A nanobody against a helical surface of FliT

A surface that mixes hydrocarbon with charge poses a double problem for a binder. Its nonpolar side chains are best hidden from water, yet any charged or hydrogen-bonding group covered along with them needs a new partner. The target here, the flagellar protein FliT from Enterobacter, presents such a surface, with leucines lying among acidic and basic residues on helices and a connecting loop. Every structure and outcome described comes from computation, and no binding has been measured.

The target sequence is: MADKLTRQIALMLQSNERLQQLADEEAWEYFNEEVAAYARGMQALCEFNLSPLAEDVRAQLAQLLAQDERLRQRMSVRLGHLSNNISALLKSNASAQAYHTV

The starting binder, a nanobody, is: QVQLQESGGGLVQAGGSLRLSCAASGRTSSIDIMGWFRQAPGKEREFVTAIFVRLGLANYADSVKGRFTISRDNAKNTAYLQMNSLKPEDTAVYYCAGLRLNLRNPTGTFDYWGQGTQVTVSS

This is the structural model for those sequences.
Amino acid sequence: MADKLTRQIALMLQSNERLQQLADEEAWEYFNEEVAAYARGMQALCEFNLSPLAEDVRAQLAQLLAQDERLRQRMSVRLGHLSNNISALLKSNASAQAYHTV
Amino acid sequence: QVQLQESGGGLVQAGGSLRLSCAASGRTSSIDIMGWFRQAPGKEREFVTAIFVRLGLANYADSVKGRFTISRDNAKNTAYLQMNSLKPEDTAVYYCAGLRLNLRNPTGTFDYWGQGTQVTVSS
């Protein structure tokens, strides 16, 4: 059971790093394809028991949430660059949910 | 440095509803997960639900799925527990709890705890 959560976190960290690389390369078509699977994997975290968490699992989850925050900030910056008008406000309102296509 | 205060407990008939609130104060910006636990007389404290504060994703114990809903108001630093279709076995002291993942906690459980609020469900 703890092995499943640890494995899920590791997969999500790997996916996040790939998305960061795709963003660095401005490979947005591939980014948008992978971000959907990433979002589903993040949502699956709510299927695991969160108490107790072993100390190493706490650290891995903290790392994942920090990397997720950075990724979401990069996506927000990109959306700002793509749109300078009411569409950006509407998309920002719709993207109050965790993830969206950039 | 973080204080949690529960409210909204009380006596209710089976089938009824209650809404618990957990107000957080102090240095609350680093709380990653907020949750609810409960402890019935003579039993160990058990997990009820938790929410990832920034993601808005919630996890529920099987015994409360479909009946309980956790939510939060980040502007007020308050978590809520809506309890519907209450049963006598839901009778317990309900504790609000907070988890800061960057803190070291060898117990593995949540880091901050309220004093609890009593919920009593009569048949």
């Amino acid at each position: 059971m703890a092995d499943k959560l640890t494995r899920q976190i590791a997969l999500m960290l790997q996916s996040n790093e790939r998305l960061q690389q795709l963003a660095d390369e401005e490979a947005w078509e591939y980014f948008n394809e992978e971000v959907a699977a990433y979002a589903r994997g993040m949502q699956a975290l709510c299927e695991f028991n969160l108490s107790p968490l072993a100390e190493d699992v706490r650290a891995q989850l903290a790392q994942l949430l920090a990397q997720d925050e950075r990724l979401r900030q990069r996506m927000s910056v990109r959306l700002g660059h793509l749109s300078n008008n009411i569409s950006a406000l509407l998309k920002s309102n719709a993207s109050a949910q965790a993830y969206h296509t950039v | 440095q973080v204080q949690l205060q529960e409210s909204g407990g009380g006596l209710v008939q089976a089938g009824g509803s209650l809404r618990l609130s957990c107000a957080a104060s102090g240095r609350t910006s680093s709380i990653d997960i907020m949750g609810w636990f409960r402890q019935a007389p003579g039993k160990e404290r058990e997990f009820v639900t938790a929410i990832f504060v920034r993601l808005g994703l919630a996890n529920y114990a099987d015994s409360v799925k479909g009946r309980f809903t956790i939510s939060r108001d980040n502007a007020k630093n308050t978590a809520y527990l809506q309890m519907n279709s209450l049963k006598p076995e839901d009778t317990a002291v309900y504790y609000c709890a907070g988890l800061r993942l960057n803190l070291r906690n060898p117990t593995g459980t949540f880091d901050y705890w309220g004093q609890g609020t009593q919920v009593t469900v009569s048949s």

Residues are numbered sequentially along each chain, not by an antibody scheme. In the starting model, the binder's CDR2 loop lies over the target's Leu45, Cys46, Leu50 and Leu65 and reaches its Glu69, while CDR3 spans the target from Ser51 to Ala62. All changes are made in the binder, and each mutant is built on the running best, which at first is the starting design.

The first mutant changes Leu99 to Ser and Gly108 to Met, both in CDR3. Leu99 grazes the target's Leu50, Leu53 and Arg58, and Gly108 makes a backbone-to-backbone hydrogen bond with that same Leu53. What follows for predicted binding is impairment. The mutant cannot be placed reliably on the target. Lost nonpolar surface at 99 or crowding at 108 could be responsible, and the pair does not separate them.

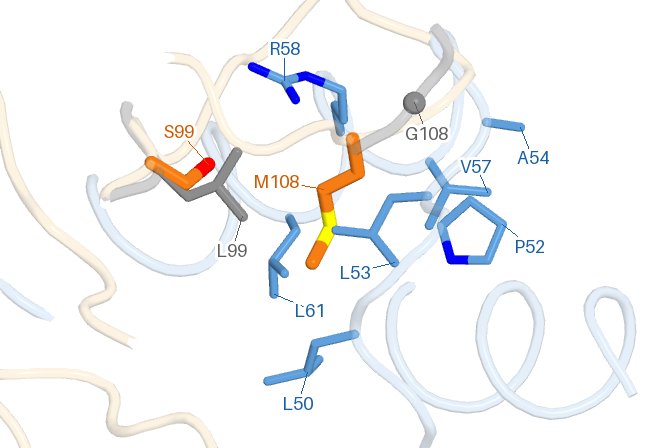
Leu99 to Ser and Gly108 to Met, laid onto the earlier design's pose near the target's Leu50, Leu53 and Arg58, with old side chains gray, new ones orange and target residues blue. Here and below, any dashes link polar atoms that lie close in one sampled model; the text goes by what most predictions agree on, which may be fewer bonds.

Phe110 in CDR3 rests against the target's Ser51. With Phe110 to Arg, computed binding goes down. No dependable binding geometry emerges. A flat ring has given way to a flexible cation, which may cover the loop poorly and sit uneasily near the target's Arg58.

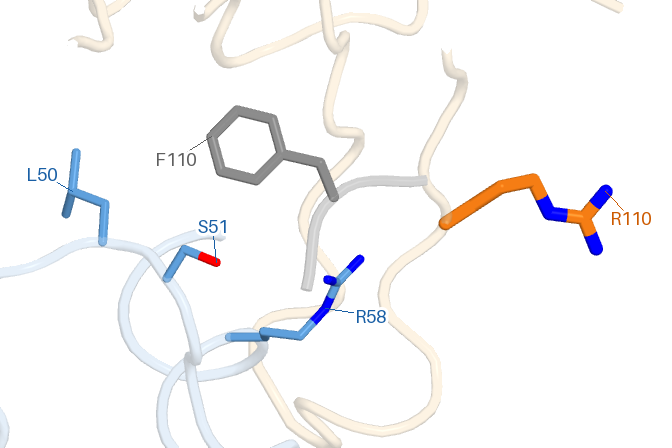
Phe110 to Arg, laid onto the earlier design's pose beside the target's Leu50, Ser51 and Arg58.

In CDR2, Leu55 to Tyr is combined with Ala58 to Trp. Leu55 lightly touches the target's Met42, Leu65, Asp68 and Arg72, and Ala58 brushes the target's Cys46. Computationally, this binder compares unfavorably with the running best. Its position on the target is uncertain. Light contact need not mean spare room, and either ring may be too large.

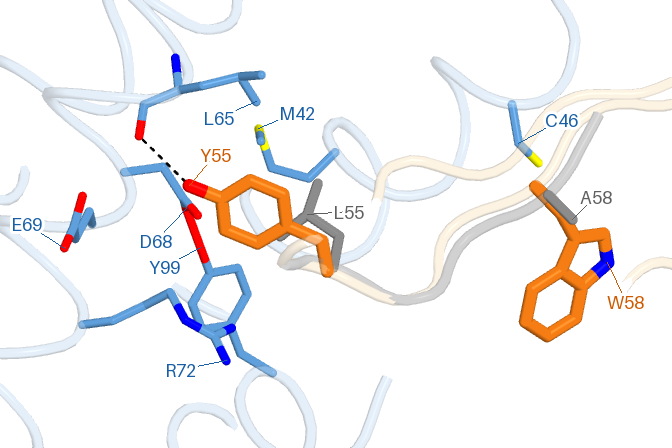
Leu55 to Tyr and Ala58 to Trp, with the target's Met42, Cys46, Leu65, Asp68 and Arg72.

Arg104 and Asn105 in CDR3 make glancing contact with the target's Glu55 and Arg58, respectively. Changing Arg104 to Pro and Asn105 to Ser is predicted to be detrimental to binding. The model settles on no trustworthy arrangement. Proline restricts the backbone and serine shortens a polar side chain, so either might disturb the loop's shape.

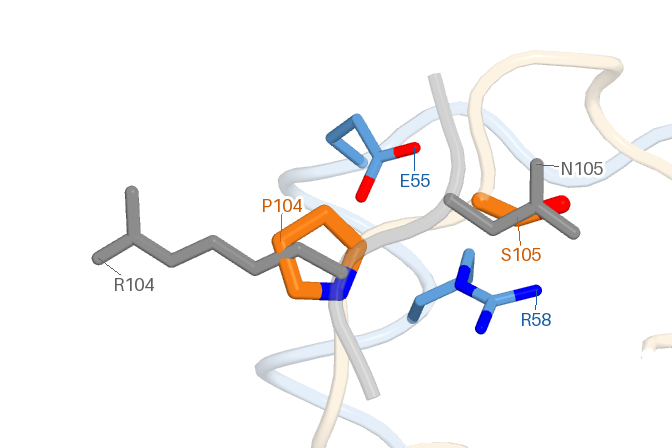
Arg104 to Pro and Asn105 to Ser, near the target's Glu55 and Arg58.

The binder is next changed by Leu55 to Pro alone, replacing the side chain that skims the target's Met42, Leu65, Asp68 and Arg72. The predicted result is enhanced binding, and this mutant becomes the running best. Proline keeps only light contact with the target's Asp68 and Arg72, but its neighbors gain: the binder's Phe52 now meets the target's Leu61, and its Leu57 meets the target's Met42 and Cys46. A compact, rigid residue plausibly sets the CDR2 turn so that these nonpolar groups seat more closely.

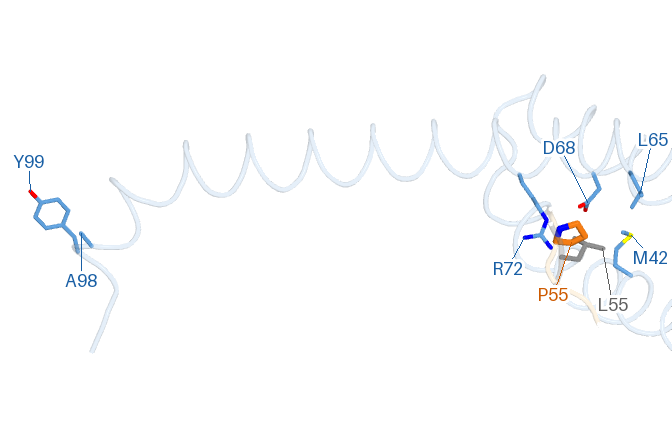
Leu55 to Pro, with the target's Met42, Leu65, Asp68 and Arg72.

Gly108 to Glu replaces the residue whose backbone bonds to that of the target's Leu53. Modelled binding goes down sharply, and no convincing complex forms. Since this change stands alone, it points to position 108 itself. Glycine permits close approach and unusual backbone angles, and a side chain probably interferes with one or both.

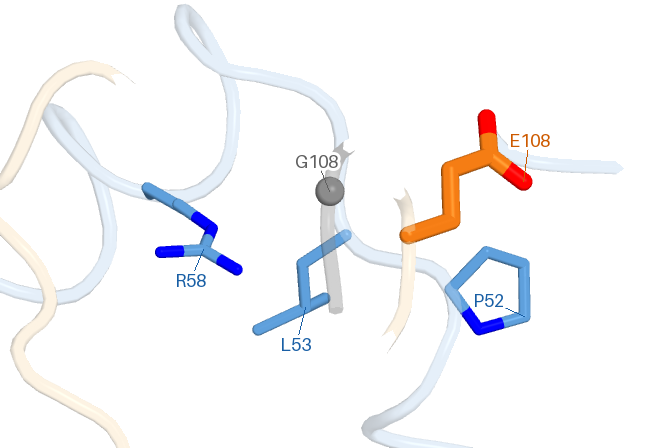
Gly108 to Glu, beside the target's Pro52, Leu53 and Arg58.

Leu101 in CDR3 nestles against the target's Arg58, Leu61 and Ala62. The binder carrying Leu101 to Thr is computed to bind far less favorably than the running best. Its placement becomes unreliable. Threonine is shorter and brings a hydroxyl to a largely nonpolar patch, so it likely fills the space poorly.

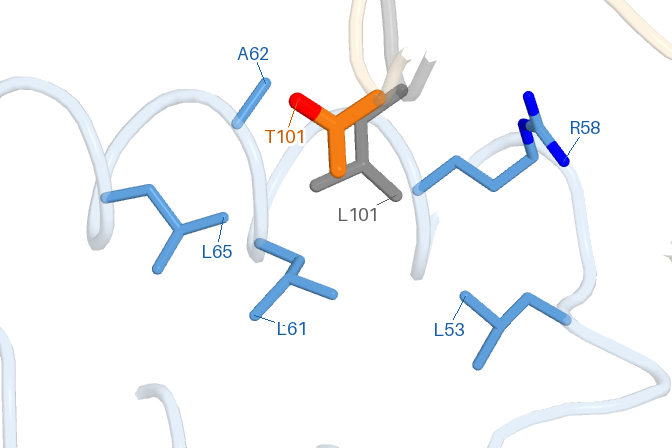
Leu101 to Thr, with the target's Arg58, Leu61, Ala62 and Leu65.

Another mutant joins Leu99 to Ile with Arg100 to Asp. Leu99 lies loosely by the target's Leu50, Leu53 and Arg58, while Arg100 hydrogen-bonds through its backbone to that arginine. The pair is predicted to be strongly beneficial for binding, and both changes are carried forward. The new residues keep the old contacts. Elsewhere the binder's Asn105 gains a backbone hydrogen bond to the target's Glu55, its Arg104 loses contact with that glutamate, including a salt bridge, and its framework residue Phe37 leaves the target's Ser51.

These contacts hardly explain so large a gain. Turning a positive charge negative near the target's Arg58 may relieve repulsion, and isoleucine may brace the loop, but neither change is tested alone.

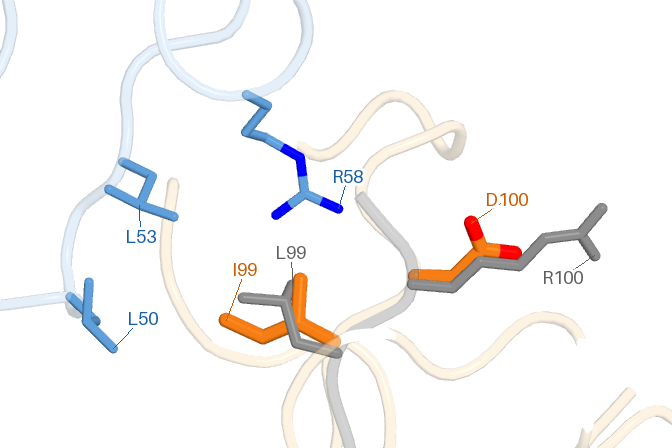
Leu99 to Ile and Arg100 to Asp, near the target's Leu50, Leu53 and Arg58.

The binder is then changed by Ala58 to Lys and Asn105 to Tyr. Ala58 just reaches the target's Gln43 and Cys46, and Asn105 has its backbone bond to the target's Glu55. What follows in the prediction is severe impairment. Lysine keeps the same faint contacts, whereas tyrosine finds no stable partner. The binder's Leu103 and Gly108 lose their backbone bonds to the target's Arg58 and Leu53, and its Phe110 leaves the target's Ser51. In exchange, its Pro106 and Thr109 lean on the target's Arg58 and Ser51, respectively. CDR3 appears to have shifted into a poorer fit.

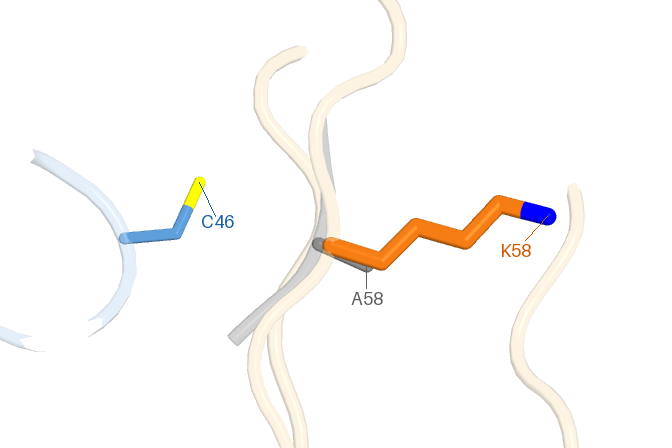
Ala58 to Lys, beside the target's Cys46.

Asn105 to Trp alters only the residue bonded through its backbone to the target's Glu55. Predicted binding goes down. Tryptophan makes no lasting contact, and the other CDR3 contacts are lost and gained exactly as in the tyrosine mutant. A large ring at 105 thus seems sufficient to rearrange the loop, although the lysine may have added to the earlier, steeper loss.

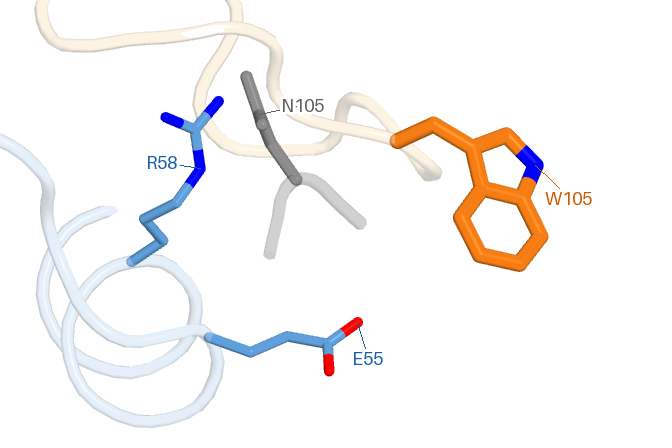
Asn105 to Trp, near the target's Glu55 and Arg58.

In CDR1, Ile33 sits against the target's Leu50. With Ile33 to Met, the binder compares unfavorably with the running best in the calculation. Methionine still touches that leucine, and the binder's Ile99 gains contact with the target's Arg58, but its Phe52 loses the target's Cys46. The branched, stiffer isoleucine may support the neighboring ring better, though the contacts give only a weak clue.

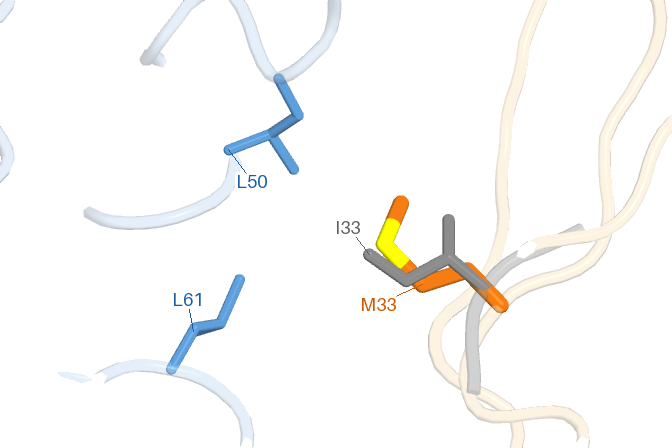
Ile33 to Met, with the target's Leu50 and Leu61.

Arg54 in CDR2 forms a salt bridge with the target's Glu69, and Arg104 is now only marginally in touch with the target's Glu55. Arg54 to Ser together with Arg104 to Pro is expected to be detrimental to binding. Serine hydrogen-bonds to the target's Arg72 instead, and proline stays marginal. The neutral hydrogen bond is probably a poor exchange for the ion pair, although proline could share the blame.

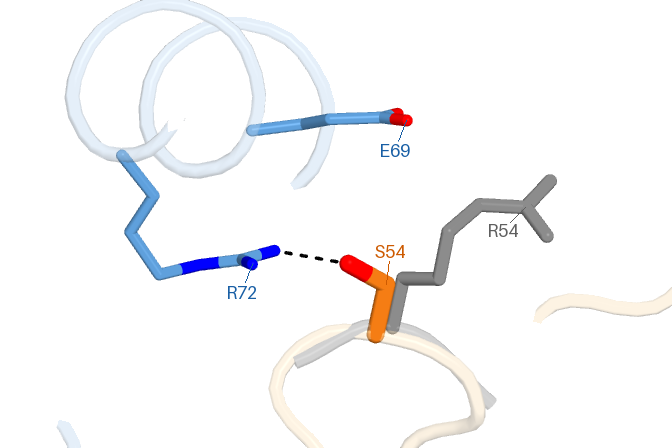
Arg54 to Ser, near the target's Glu69 and Arg72.

The next change, Asp111 to Tyr, replaces the CDR3 residue that forms a salt bridge with the target's Arg58. The predicted consequence is a large impairment of binding. The mutant has no well-defined place on the target. The ion pair probably holds the arginine where the CDR3 backbone can bond to it, a job that a bulky neutral ring would do badly.

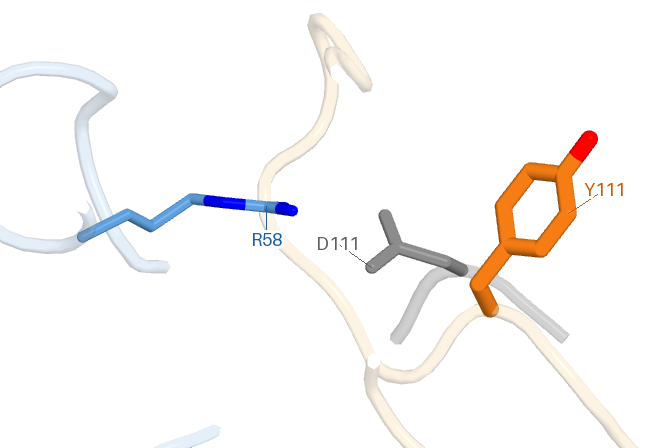
Asp111 to Tyr, beside the target's Arg58.

Ser29 in CDR1 has no persistent contact with the target, while Phe110 lies against the target's Ser51. With Ser29 to Asp and Phe110 to Tyr, computed binding goes up, and this mutant becomes the running best. Asp29 remains off the interface, and Tyr110 keeps the ring's contact, which fits a preference for an aromatic residue there.

Across the interface, the binder's Ala58 gains a backbone hydrogen bond to the target's Gln43, and its Asn59 meets the target's Glu47 while losing a bond to the backbone of the target's Cys46. The binder's Phe52 and Leu57 let go of the target's Leu61 and Gln43, respectively. This reshuffling does not clearly explain the gain, and neither change can claim it alone.

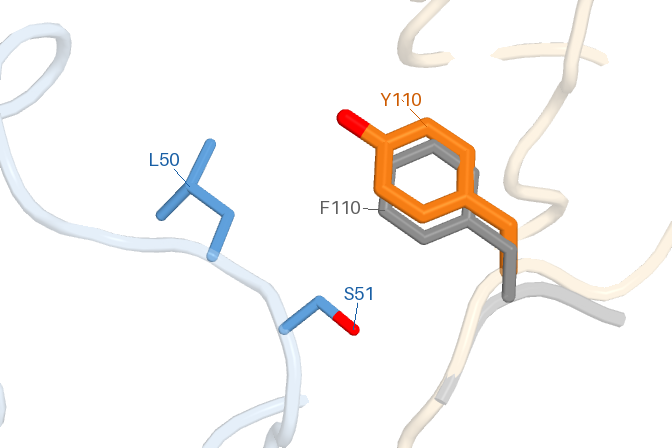
Phe110 to Tyr, with the target's Leu50 and Ser51.

Arg54 to Ser is now paired with Pro106 to Asn. Arg54 both lies against the target's Glu69 and forms a salt bridge with it, and Pro106 in CDR3 skims the target's Glu55. Computationally, the mutant binds less favorably than the running best. Serine again turns to the target's Arg72, Asn106 makes no steady contact, and the binder's Asn105 loses its bond to the target's Glu55. The binder's Leu57 and Asn59 recover the contacts they had just given up. Both serine mutants fall short, which suggests that the salt bridge matters, though neither isolates it.

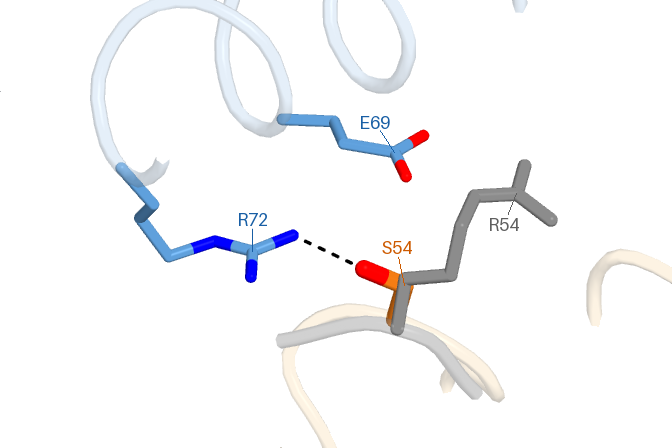
Arg54 to Ser, with the target's Glu69 and Arg72.

Pro55 by now rests on the target's Arg72. Changing Pro55 to Phe is predicted to be highly detrimental to binding. The ring actually touches more, reaching the target's Met42, Leu65, Asp68 and Arg72. The binder's Asp32 meets the target's Leu65, its Leu57 meets the target's Gln43, and its Asn59 bonds to the backbone of the target's Phe48, while its Ala58 loses the bond to that glutamine. More contact need not mean a better fit. As may have happened with tyrosine here, the ring probably displaces a turn that proline holds compactly.

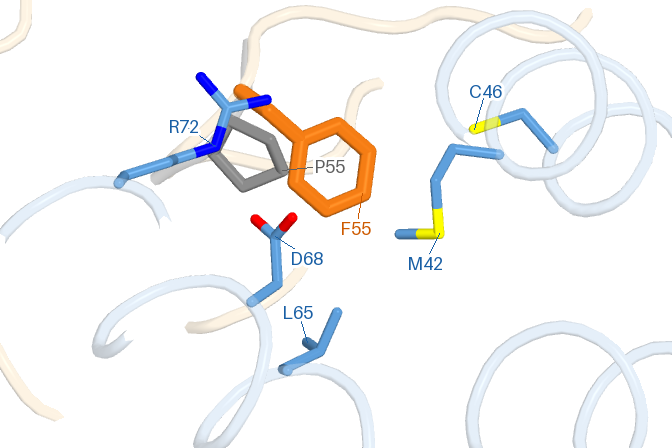
Pro55 to Phe, among the target's Met42, Leu65, Asp68 and Arg72.

The binder is changed by Pro106 to Ala and Asp111 to Leu, giving up a faint contact with the target's Glu55 and the salt bridge to the target's Arg58. What follows for modelled binding is heavy impairment. No credible docking results. Leucine is close to aspartate in shape but lacks its charge, so the loss agrees with the earlier tyrosine at 111, though a loosened loop at 106 may contribute.

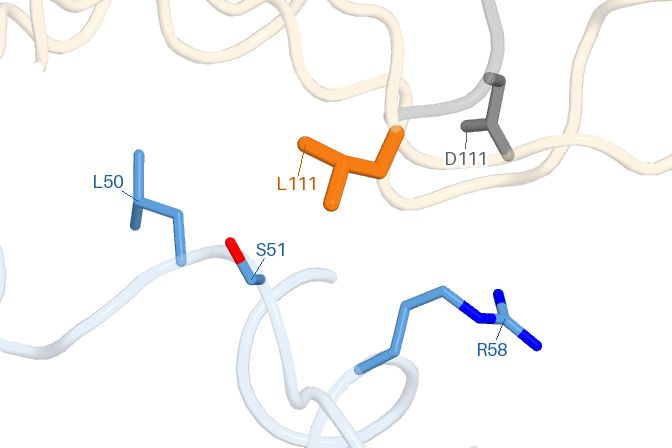
Asp111 to Leu, near the target's Leu50, Ser51 and Arg58.

Leu101 to Val comes with Gly108 to Leu. The old leucine contacts the target's Arg58, Leu61 and Ala62, and the glycine bonds to the backbone of the target's Leu53. Predicted binding falls steeply. Valine keeps the target's Leu61 and Ala62 but misses its Arg58, and Leu108 presses on the target's Pro52 and Ala54 without the backbone bond. The binder's Asp32, Phe52 and Leu57 pick up the target's Leu65, Leu61 and Gln43, respectively, while its Ala58 and Asn59 lose their hold on the target's Gln43 and Glu47. Too little side chain at 101 and too much at 108 may both count.

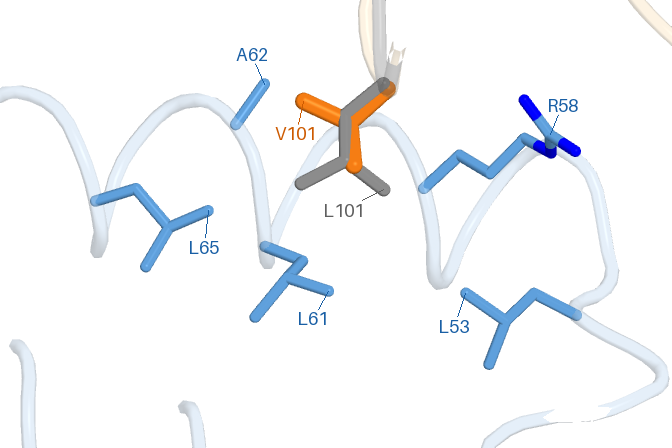
Leu101 to Val, with the target's Arg58, Leu61 and Ala62.

A further mutant changes Leu101 to Glu and Pro106 to Gly, replacing the leucine seated against the target's Arg58, Leu61 and Ala62 and the proline that grazes the target's Glu55. This binder is computed to bind much less favorably than the running best. Its orientation cannot be determined with confidence. Despite the nearby arginine, a carboxylate is likely costly to bury on this patch, and glycine may also slacken the loop.

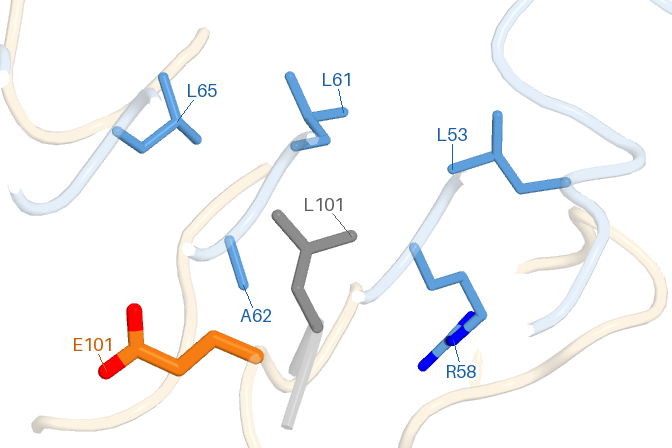
Leu101 to Glu, laid onto the earlier design's pose by the target's Arg58, Leu61 and Ala62.

The best design overall carries Ser29 to Asp, Leu55 to Pro, Leu99 to Ile, Arg100 to Asp and Phe110 to Tyr. It is predicted to bind far better than the starting nanobody, and its interface is modelled with confidence.

Its sequence is: QVQLQESGGGLVQAGGSLRLSCAASGRTDSIDIMGWFRQAPGKEREFVTAIFVRPGLANYADSVKGRFTISRDNAKNTAYLQMNSLKPEDTAVYYCAGIDLNLRNPTGTYDYWGQGTQVTVSS

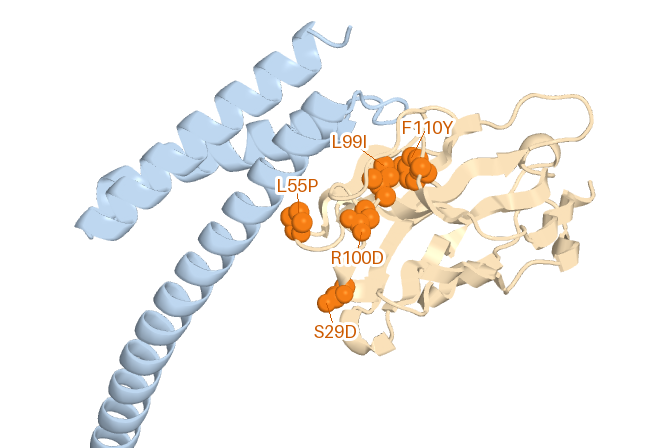
The whole final complex, with the target pale blue, the binder pale orange and the side chains that differ from the start as orange spheres.

The predictions favor a binder whose CDR3 is organized around the target's Arg58, with Asp111 supplying the countercharge and the backbones of Asp100 and Leu103 supplying hydrogen bonds. They favor a full-length leucine at binder position 101 against the target's Leu61 and Ala62, glycine at 108 for backbone pairing with the target's Leu53, asparagine at 105 by the target's Glu55, and an aromatic ring at 110 over the target's Ser51. Isoleucine at 99 and aspartate at 100 are favored as a pair.

In CDR2, the models favor proline at 55, with the binder's Phe52 and Leu57 covering the target's Met42, Leu45, Cys46, Leu50 and Leu65, and probably Arg54 opposite the target's Glu69. Isoleucine is preferred to methionine at binder position 33. The predictions argue against large rings at 55 or 105, added bulk at 108, shorter or polar residues at 101, arginine at 110 and loss of the acid at 111. On this surface they favor keeping the loops shaped to meet the target's polar groups over enlarging side chains for more contact.